# A nanobody against a Streptomyces VOC family virulence protein

A tryptophan on a short helix marked the site on this target, a VOC family virulence protein from Streptomyces. The helix led into a loop, with acidic residues nearby.

Target sequence: MRVIAFDRLVLHVADIERSLAFYTGPLGLEPVRVEEWRAGKVSFPSVRVSPTTIIDLVEAPDGGAGGSNVDHICLVVEPLDWQQVIDSGIFTVLDGPGERFARRRCTAVR

Starting nanobody: QVQLQESGGGLVQTGGSLRLSCKASGRISSLNLMAWSRQAPGKQREFVASIRGRTGSTYYSGSVKGRFTVSRDNAKETVYLQMNDLKPEDSAVYYCAARSYLYYGSYYYPTDYWGRGTQVTVSS

Predicted starting complex, target first:
């Protein structure tokens, strides 16, 4: 199993519109699902860093008072051997592979 | 749990105005999104306008932009929809909605609350 890409960074932000203005303005990142988010069709928008990497902007539950703004990261691995992940005992599996939203999920708690 | 109750609907002539109100039983400042949607007979429910709970940022569908204004009064726990220059195609049942987010690790679980709706009829 080899990490081959950095898929996304998920950030808690105090004000999603302010963060969007920063990332899409001075940093020039491409907005993703912003109009759908404003209309309530999706839960949060993103900005695109590269063809394979995005930053998700999630509203902080406490307005940012907690002092931690990184929720999690997602990495692309290849090959993915589910049985080896389980058998290794290195990872705590929170959610196994599934067809939810046409993608697999694996969370490791360290 | 949040309960939402709409009021202010009725019959109005083309070009007229109405103000809808949505009273919440909980604190609207703790909700992530408050929105208005509408549904005409035989059609799917469509988005009208939204206002963000923390920031107050507003967003409108193209069909109502410039004619409708969404606002909130946190002290009264109420969200408003001011509808101006009404047209027969604006006739619908208008619903107030709220979204609260449950967040846990890599999971995100929105919870939606809906009012009962209020009828708006625009005569030609």
């Amino acid at each position: 199993m080899r990490v081959i890409a950095f898929d996304r960074l998920v950030l808690h932000v105090a004000d999603i519109e302010r963060s969007l203005a920063f990332y899409t303005g001075p940093l020039g990142l491409e907005p993703v699902r912003v109009e759908e988010w404003r209309a309530g069709k999706v839960s949060f928008p993103s900005v695109r860093v590269s063809p394979t990497t995005i930053i998700d902007l999630v509203e902080a539950p406490d307005g940012g008072a907690g002092g931690s703004n990184v929720d999690h990261i997602c990495l692309v691995v290849e090959p993915l051997d589910w049985q080896q992940v389980i058998d290794s005992g290195i990872f705590t599996v929170l959610d196994g592979p599934g067809e939810r939203f046409a993608r697999r999920r694996c969370t490791a708690v360290r | 749990q949040v309960q939402l109750q709409e009021s202010g609907g009725g019959l109005v002539q083309t070009g007229g105005s109405l103000r809808l109100s949505c009273k919440a039983s909980g604190r609207i400042s703790s909700l992530n999104l408050m929105a208005w949607s509408r549904q005409a007979p035989g059609k799917q429910r469509e988005f009208v306008a939204s206002i963000r709970g923390r920031t107050g940022s507003t967003y409108y569908s193209g069909s109502v932009k410039g004619r409708f204004t969404v606002s909130r009064d946190n002290a009264k726990e109420t969200v408003y929809l001011q509808m101006n220059d009404l047209k027969p195609e604006d006739s619908a049942v208008y619903y107030c909605a709220a979204r609260s987010y449950l967040y846990y690790g890599s999971y995100y679980y929105p919870t939606d609350y809906w009012g009962r709706g209020t009828q708006v009829t625009v005569s030609s």

Every structure and change in binding described here came from computational prediction, not measurement. Residues are numbered sequentially along each chain, not by an antibody scheme.

Initially, the binder's CDR2 loop and framework Phe47 lay against target Trp37, Arg38 and Ala39, while CDR3 reached target Gly40 and Ser43. Each candidate was made by editing the baseline, the best binder so far, and was compared with it.

## The target helix and its flanks

The first candidate combined Leu31→Ile, Leu33→Val and Tyr101→Phe. In CDR1, Leu31 had no steady partner and Leu33 grazed target Arg38 and Gly40; in CDR3, Tyr101 rested on target Ser43. Predicted affinity was lower. The binder could not be placed reliably, leaving the cause unclear.

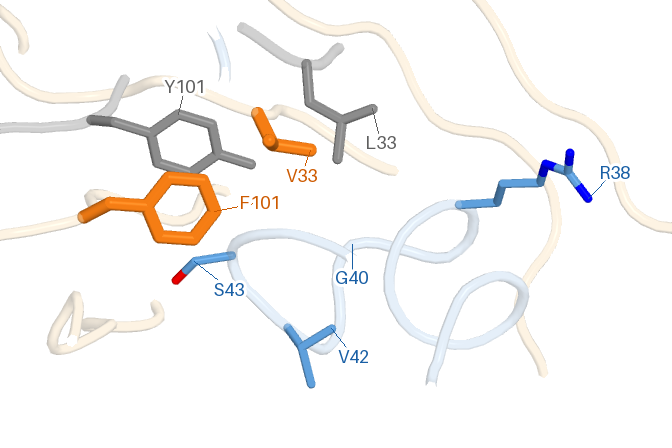
Tyr101→Phe and Leu33→Val near target Arg38, Gly40 and Ser43, with old side chains gray, new ones orange and target residues blue. Dashes in these pictures mark polar contacts in a single prediction; only those that persist from model to model count as bonds in the text.

Thr55→Asn, Tyr103→Arg and Tyr107→Ser came next. Thr55 lay against target Asp15, Tyr103 brushed target Asp71, and Tyr107 made no lasting contact. The set was computed to be unfavorable, and no dependable pose emerged. Losing two aromatic rings may have altered the shape of CDR3.

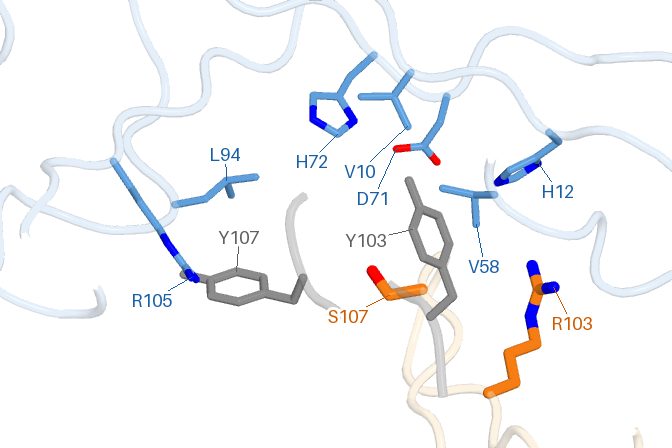
Tyr107→Ser and Tyr103→Arg overlaid on the earlier pose, near target His12, Asp71 and His72.

Tyr59→Asp and Tyr108→Asn replaced a CDR2 ring lying across target Arg38 and Ala39 and a CDR3 ring skimming target Ser43. This candidate had lower predicted affinity and an uncertain position. Although aspartate can pair with arginine, it probably could not replace tyrosine's broad packing surface.

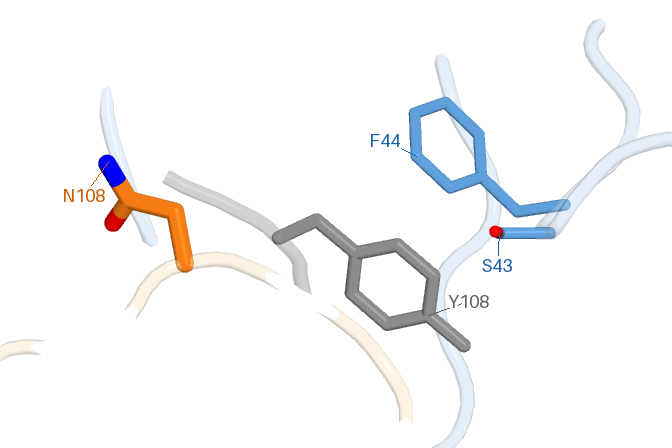
Tyr108→Asn overlaid on the earlier pose, beside target Ser43 and Phe44.

## CDR3 and the loop after the helix

Gly53→Ile, Tyr101→Asn and Ser106→His were tried together. Gly53 had no regular partner, Tyr101 leaned on target Ser43, and Ser106 just reached target His72. Predicted affinity was higher, and all three edits entered the baseline. His106 settled against target Leu94, Asn101 only brushed Ser43, and Ile53 stayed unengaged, while binder Arg99 gained a hydrogen bond to the target Val42 backbone. The histidine ring plausibly added useful packing, though its share was not isolated.

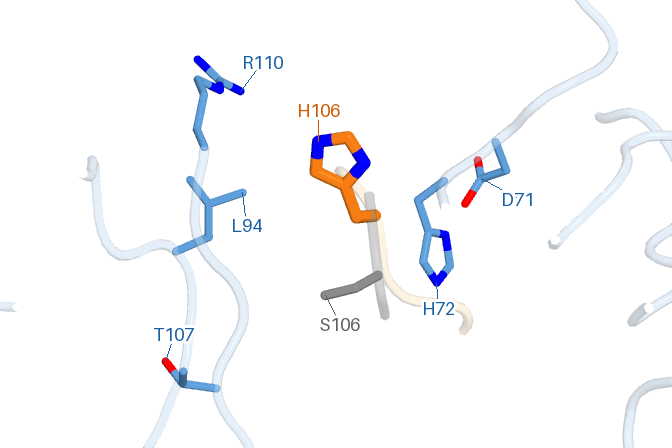
Ser106→His among target Asp71, His72 and Leu94.

Leu33→Asp and Asn101→Gln altered light contacts, the first with target Arg38, Ala39 and Gly40, the second with target Ser43. The pair was computed to be strongly unfavorable, with no reliable pose. A carboxylate may have been costly to shield from water beside the helix end, and the longer glutamine may also have fitted poorly.

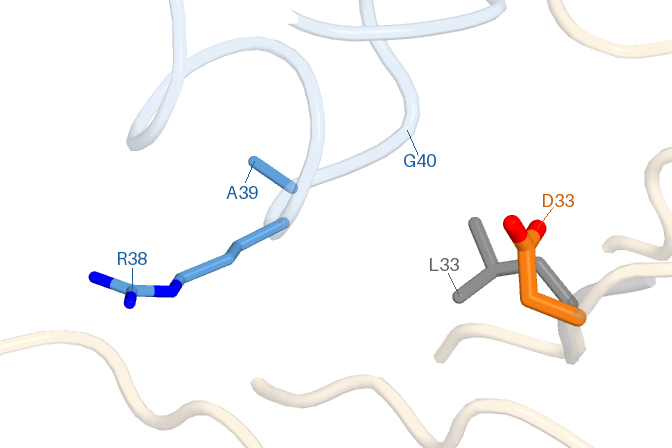
Leu33→Asp overlaid on the earlier pose, facing target Arg38, Ala39 and Gly40.

Leu31→Phe accompanied Arg99→Lys. Leu31 still lacked a partner, whereas Arg99 hydrogen-bonded to the target backbone at Gly40 and Val42. The edits were computed to be favorable, and both were carried forward. Lys99 lay against Gly40 without those bonds, and Phe31 made no steady contact. The contacts did not explain the gain.

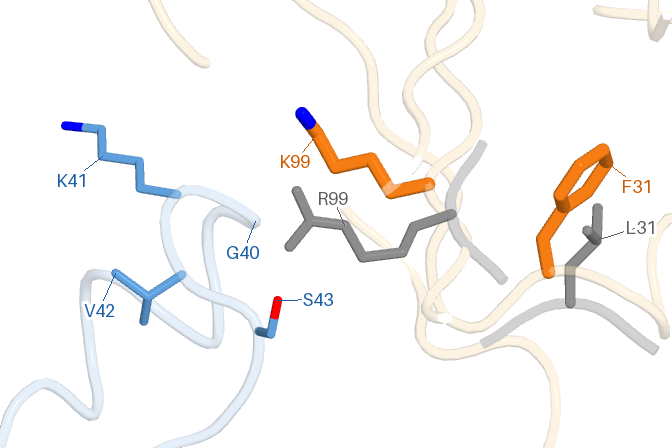
Arg99→Lys and Leu31→Phe with the target loop from Gly40 to Ser43.

## The helix backbone and the tip of CDR3

Ser50→Arg and Tyr103→Thr each replaced a hydrogen-bonding residue: Ser50 bonded to the target Arg38 backbone, and Tyr103 bonded to and rested on target Asp71. Predicted affinity was much lower, and the binder's placement became uncertain. Arginine may have been too bulky for the serine's space, and threonine too short to reach Asp71.

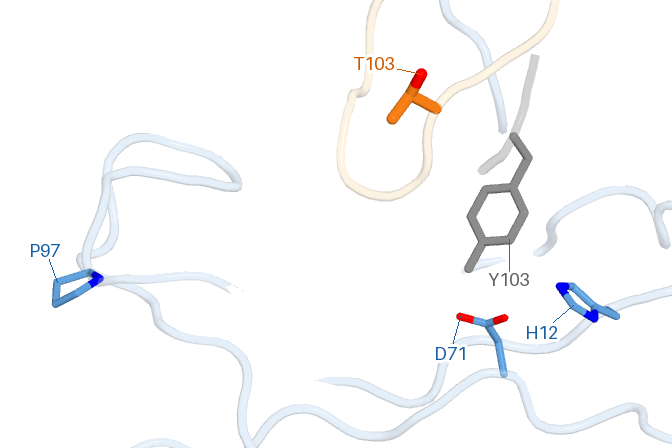
Tyr103→Thr near target His12, Asp71 and Pro97.

Arg52→Gln was paired with the reversion His106→Ser. Arg52 had lain along target Trp37 and bonded to its backbone, while His106 covered target Leu94 and Asp95. The result was lower predicted affinity. Gln52 kept the packing but lost the bond, and Ser106 merely grazed target Asp71. These losses apparently outweighed new contacts from binder Leu33 to target Gly40 and from binder Tyr108 to Asp71.

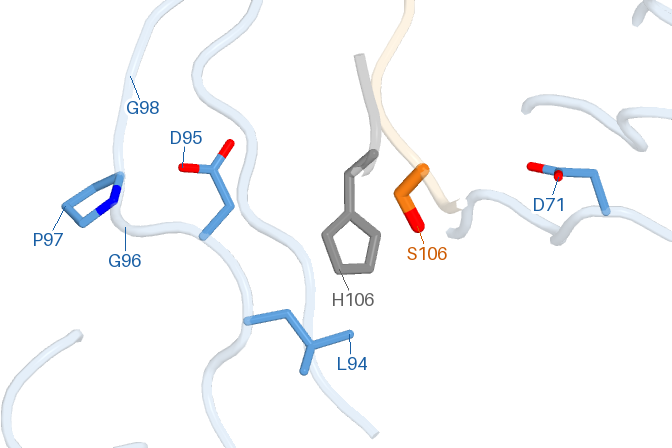
His106→Ser beside target Asp71, Leu94 and Asp95.

Lys99→Arg, Asn101→Tyr and His106→Asp changed residues resting, respectively, on target Gly40, on Ser43, and on Leu94 and Asp95. The combination was computed to be highly unfavorable. In a shifted pose, Arg99 and Tyr101 both hydrogen-bonded to the target loop's backbone, but Asp106 had no steady partner. Lost packing or repulsion from Asp95 may have mattered more than the added bonds.

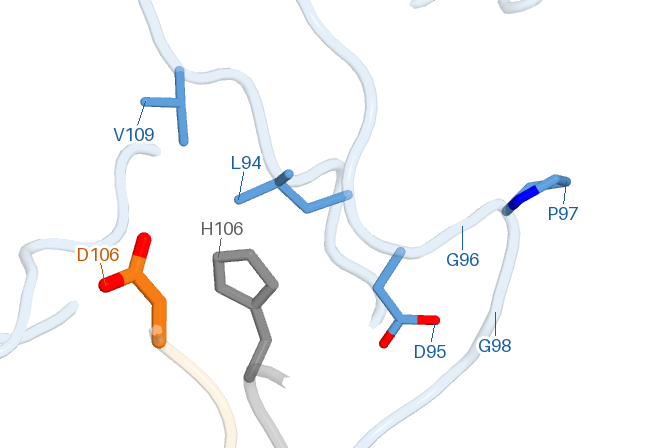
His106→Asp near target Leu94, Asp95 and Pro97.

Another candidate carried Arg52→Lys, Ser57→Gly and Gly105→Arg. Arg52 held target Trp37, Ser57 lightly met target Glu17, and Gly105 had no consistent contact. Predicted affinity was far lower, with no trustworthy pose. Lysine kept the charge but lacked the flat guanidinium group that suits an indole ring; adding one glycine and removing another could also have disturbed the loops.

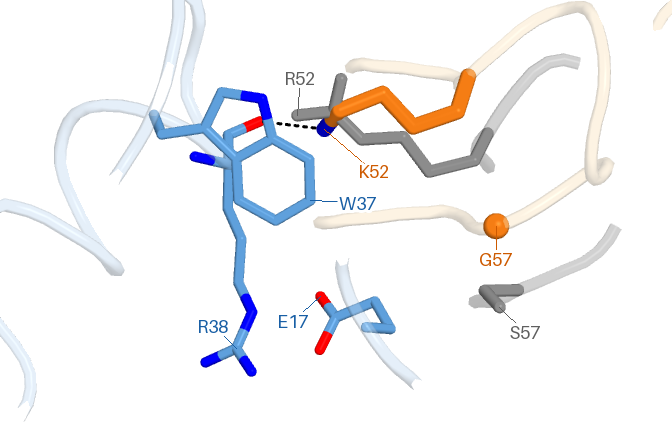
Arg52→Lys and Ser57→Gly with target Glu17, Trp37 and Arg38.

## CDR1 and its neighboring loops

Asn32→Gly removed a side chain hydrogen-bonded to target Glu59, while Gly105→Leu added one at an unengaged position. Together they gave lower predicted affinity. The pose moved, and neither new residue held the target, although binder Leu33 and Lys99 gained interactions with target Gly40. The missing bond to Glu59 was a plausible cost.

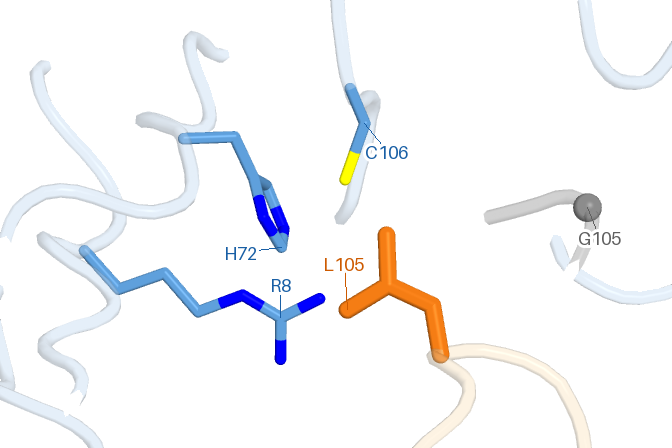
Gly105→Leu near target Arg8, His72 and Cys106, with the old binder overlaid on the new pose.

Leu33→Ile and Tyr59→Leu both faced the target helix, where Leu33 skimmed Arg38 through Gly40 and Tyr59 covered Arg38 and Ala39. These edits were computed to be strongly unfavorable, and the complex had no well-defined arrangement. Both replacements were hydrophobic, suggesting that side-chain shape mattered here.

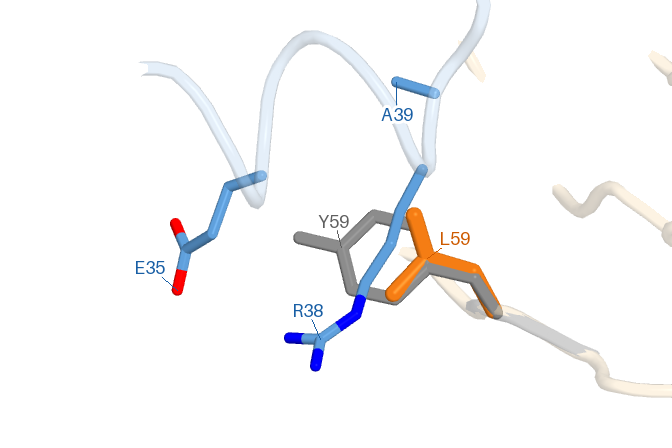
Tyr59→Leu overlaid on the earlier pose, by target Glu35, Arg38 and Ala39.

Leu33→Trp, His106→Met and Tyr108→Val followed. Leu33 sat loosely by the helix end, His106 pressed on target Leu94 and Asp95, and Tyr108 brushed target Val58. Predicted affinity was much lower. Without a reliable pose, crowding by tryptophan and loss of the histidine's packing remained only possibilities.

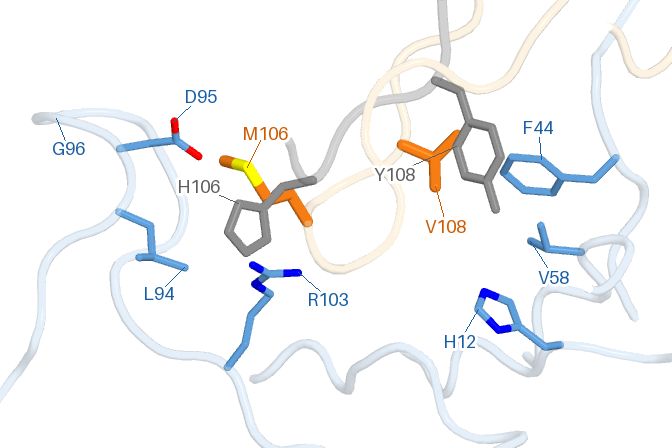
His106→Met and Tyr108→Val among target Phe44, Val58, Leu94 and Asp95.

## The acidic edge and the surface around target Ser43

Ser57→Arg and Leu102→Ser changed a residue at the fringe of target Glu17 and one with no steady partner. Predicted affinity was higher, and this candidate became the baseline. Arg57 formed a salt bridge with target Asp15 and lay against Glu17, so a long cation probably suited this acidic patch, though Ser102, still unengaged, may have helped indirectly.

The pose also shifted. Binder Arg52 gained a salt bridge to target Glu59 and lost its bond to the Trp37 backbone. Binder Tyr59 left target Ala39 to pack against and hydrogen-bond with Glu17, and binder Tyr103 lost its bond to target Asp71.

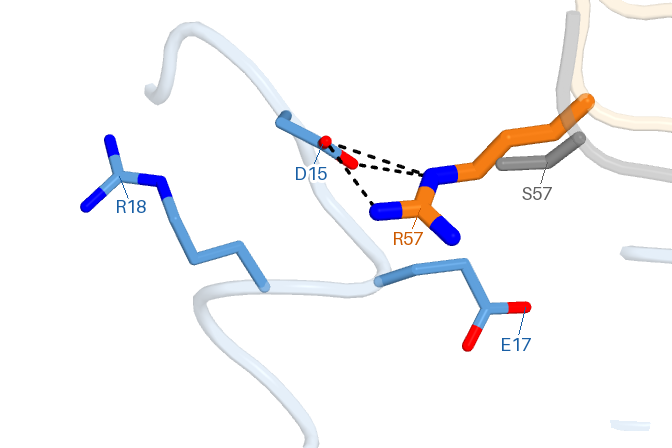
Ser57→Arg beside target Asp15, Glu17 and Arg18.

Tyr108→Ser and Pro110→Gly replaced a ring now resting on target Val42 and a proline without lasting contact. Predicted affinity was essentially unchanged, and the baseline stood. Ser108 only grazed target Ser43, which binder Asn101 released. New interactions may have compensated: binder Tyr59 met target Trp37, while binder Lys99 and Tyr107 hydrogen-bonded to the target's Gly40 backbone and Arg33, respectively.

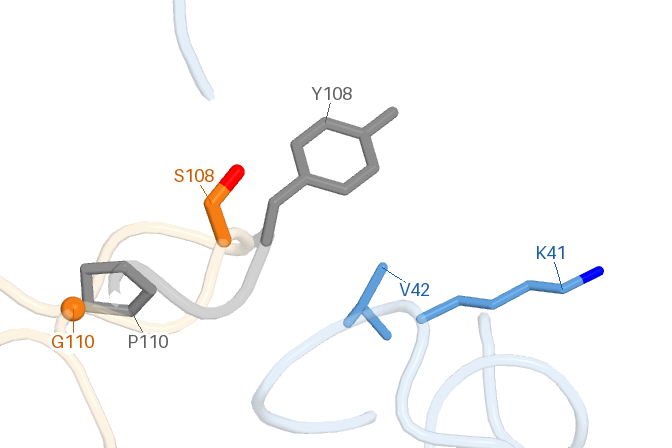
Tyr108→Ser and Pro110→Gly near target Lys41 and Val42.

Tyr59→Leu, Asn101→Asp and Tyr107→Asp were then combined. Tyr59 engaged target Glu17 and Arg38, and Asn101 hydrogen-bonded to target Ser43. Tyr107 lay on target Arg33 and Phe44, bonded to target Arg8, and held Ser43 through its own backbone. The candidate was computed to be highly unfavorable and could not be positioned with confidence. Smaller side chains probably failed to supply the tyrosines' mix of packing and hydrogen bonding, and Asp101 also lacked asparagine's donor group.

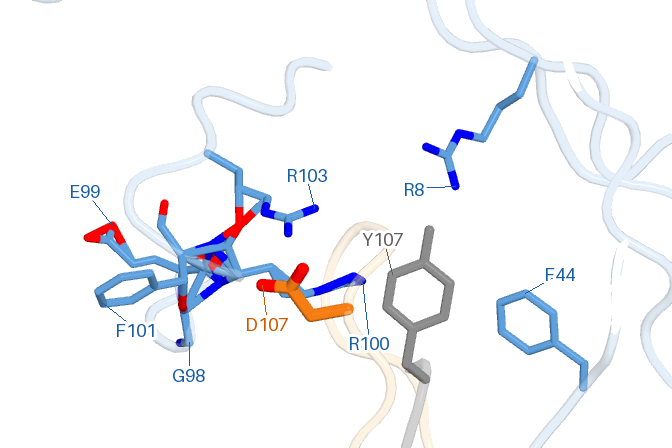
Tyr107→Asp overlaid on the earlier pose, near target Arg8, Phe44 and Phe101.

## The assembled interface

The best design was the baseline carrying Leu31→Phe, Gly53→Ile, Ser57→Arg, Arg99→Lys, Tyr101→Asn, Leu102→Ser and Ser106→His. Its predicted affinity was far higher than the starting nanobody's, and its interface was modelled with moderate confidence.

Final nanobody: QVQLQESGGGLVQTGGSLRLSCKASGRISSFNLMAWSRQAPGKQREFVASIRIRTGRTYYSGSVKGRFTVSRDNAKETVYLQMNDLKPEDSAVYYCAAKSNSYYGHYYYPTDYWGRGTQVTVSS

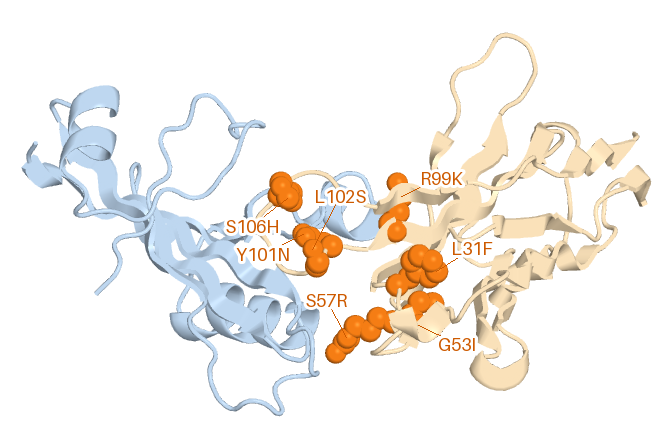
The whole final complex, with the target pale blue, the binder pale orange and side chains that differ from the start as orange spheres.

At the target helix and acidic edge, the predictions favored a binder with a small Ser50 against the Arg38 backbone, Phe47 on Ala39, and an aromatic Tyr59 spanning Glu17 and Arg38. They also favored binder arginines, with Arg52 meeting target Trp37 and Glu59 and Arg57 meeting target Asp15, alongside the amide of binder Asn32 at Glu59.

Along the target loop, they favored binder Lys99 at Gly40, a compact, neutral Asn101 at Ser43, and rings at His106, Tyr107 and Tyr109. His106 ended up bonding through its backbone, and Tyr109, like Phe47, was never edited. Binder Tyr108 and Pro110 tolerated joint replacement.

The predictions argued against replacing binder Leu33 despite its light contacts, removing the rings at binder positions 59, 103 and 107, or adding acidic side chains at 101 and 106. Because every candidate combined edits, each of these preferences remained an inference.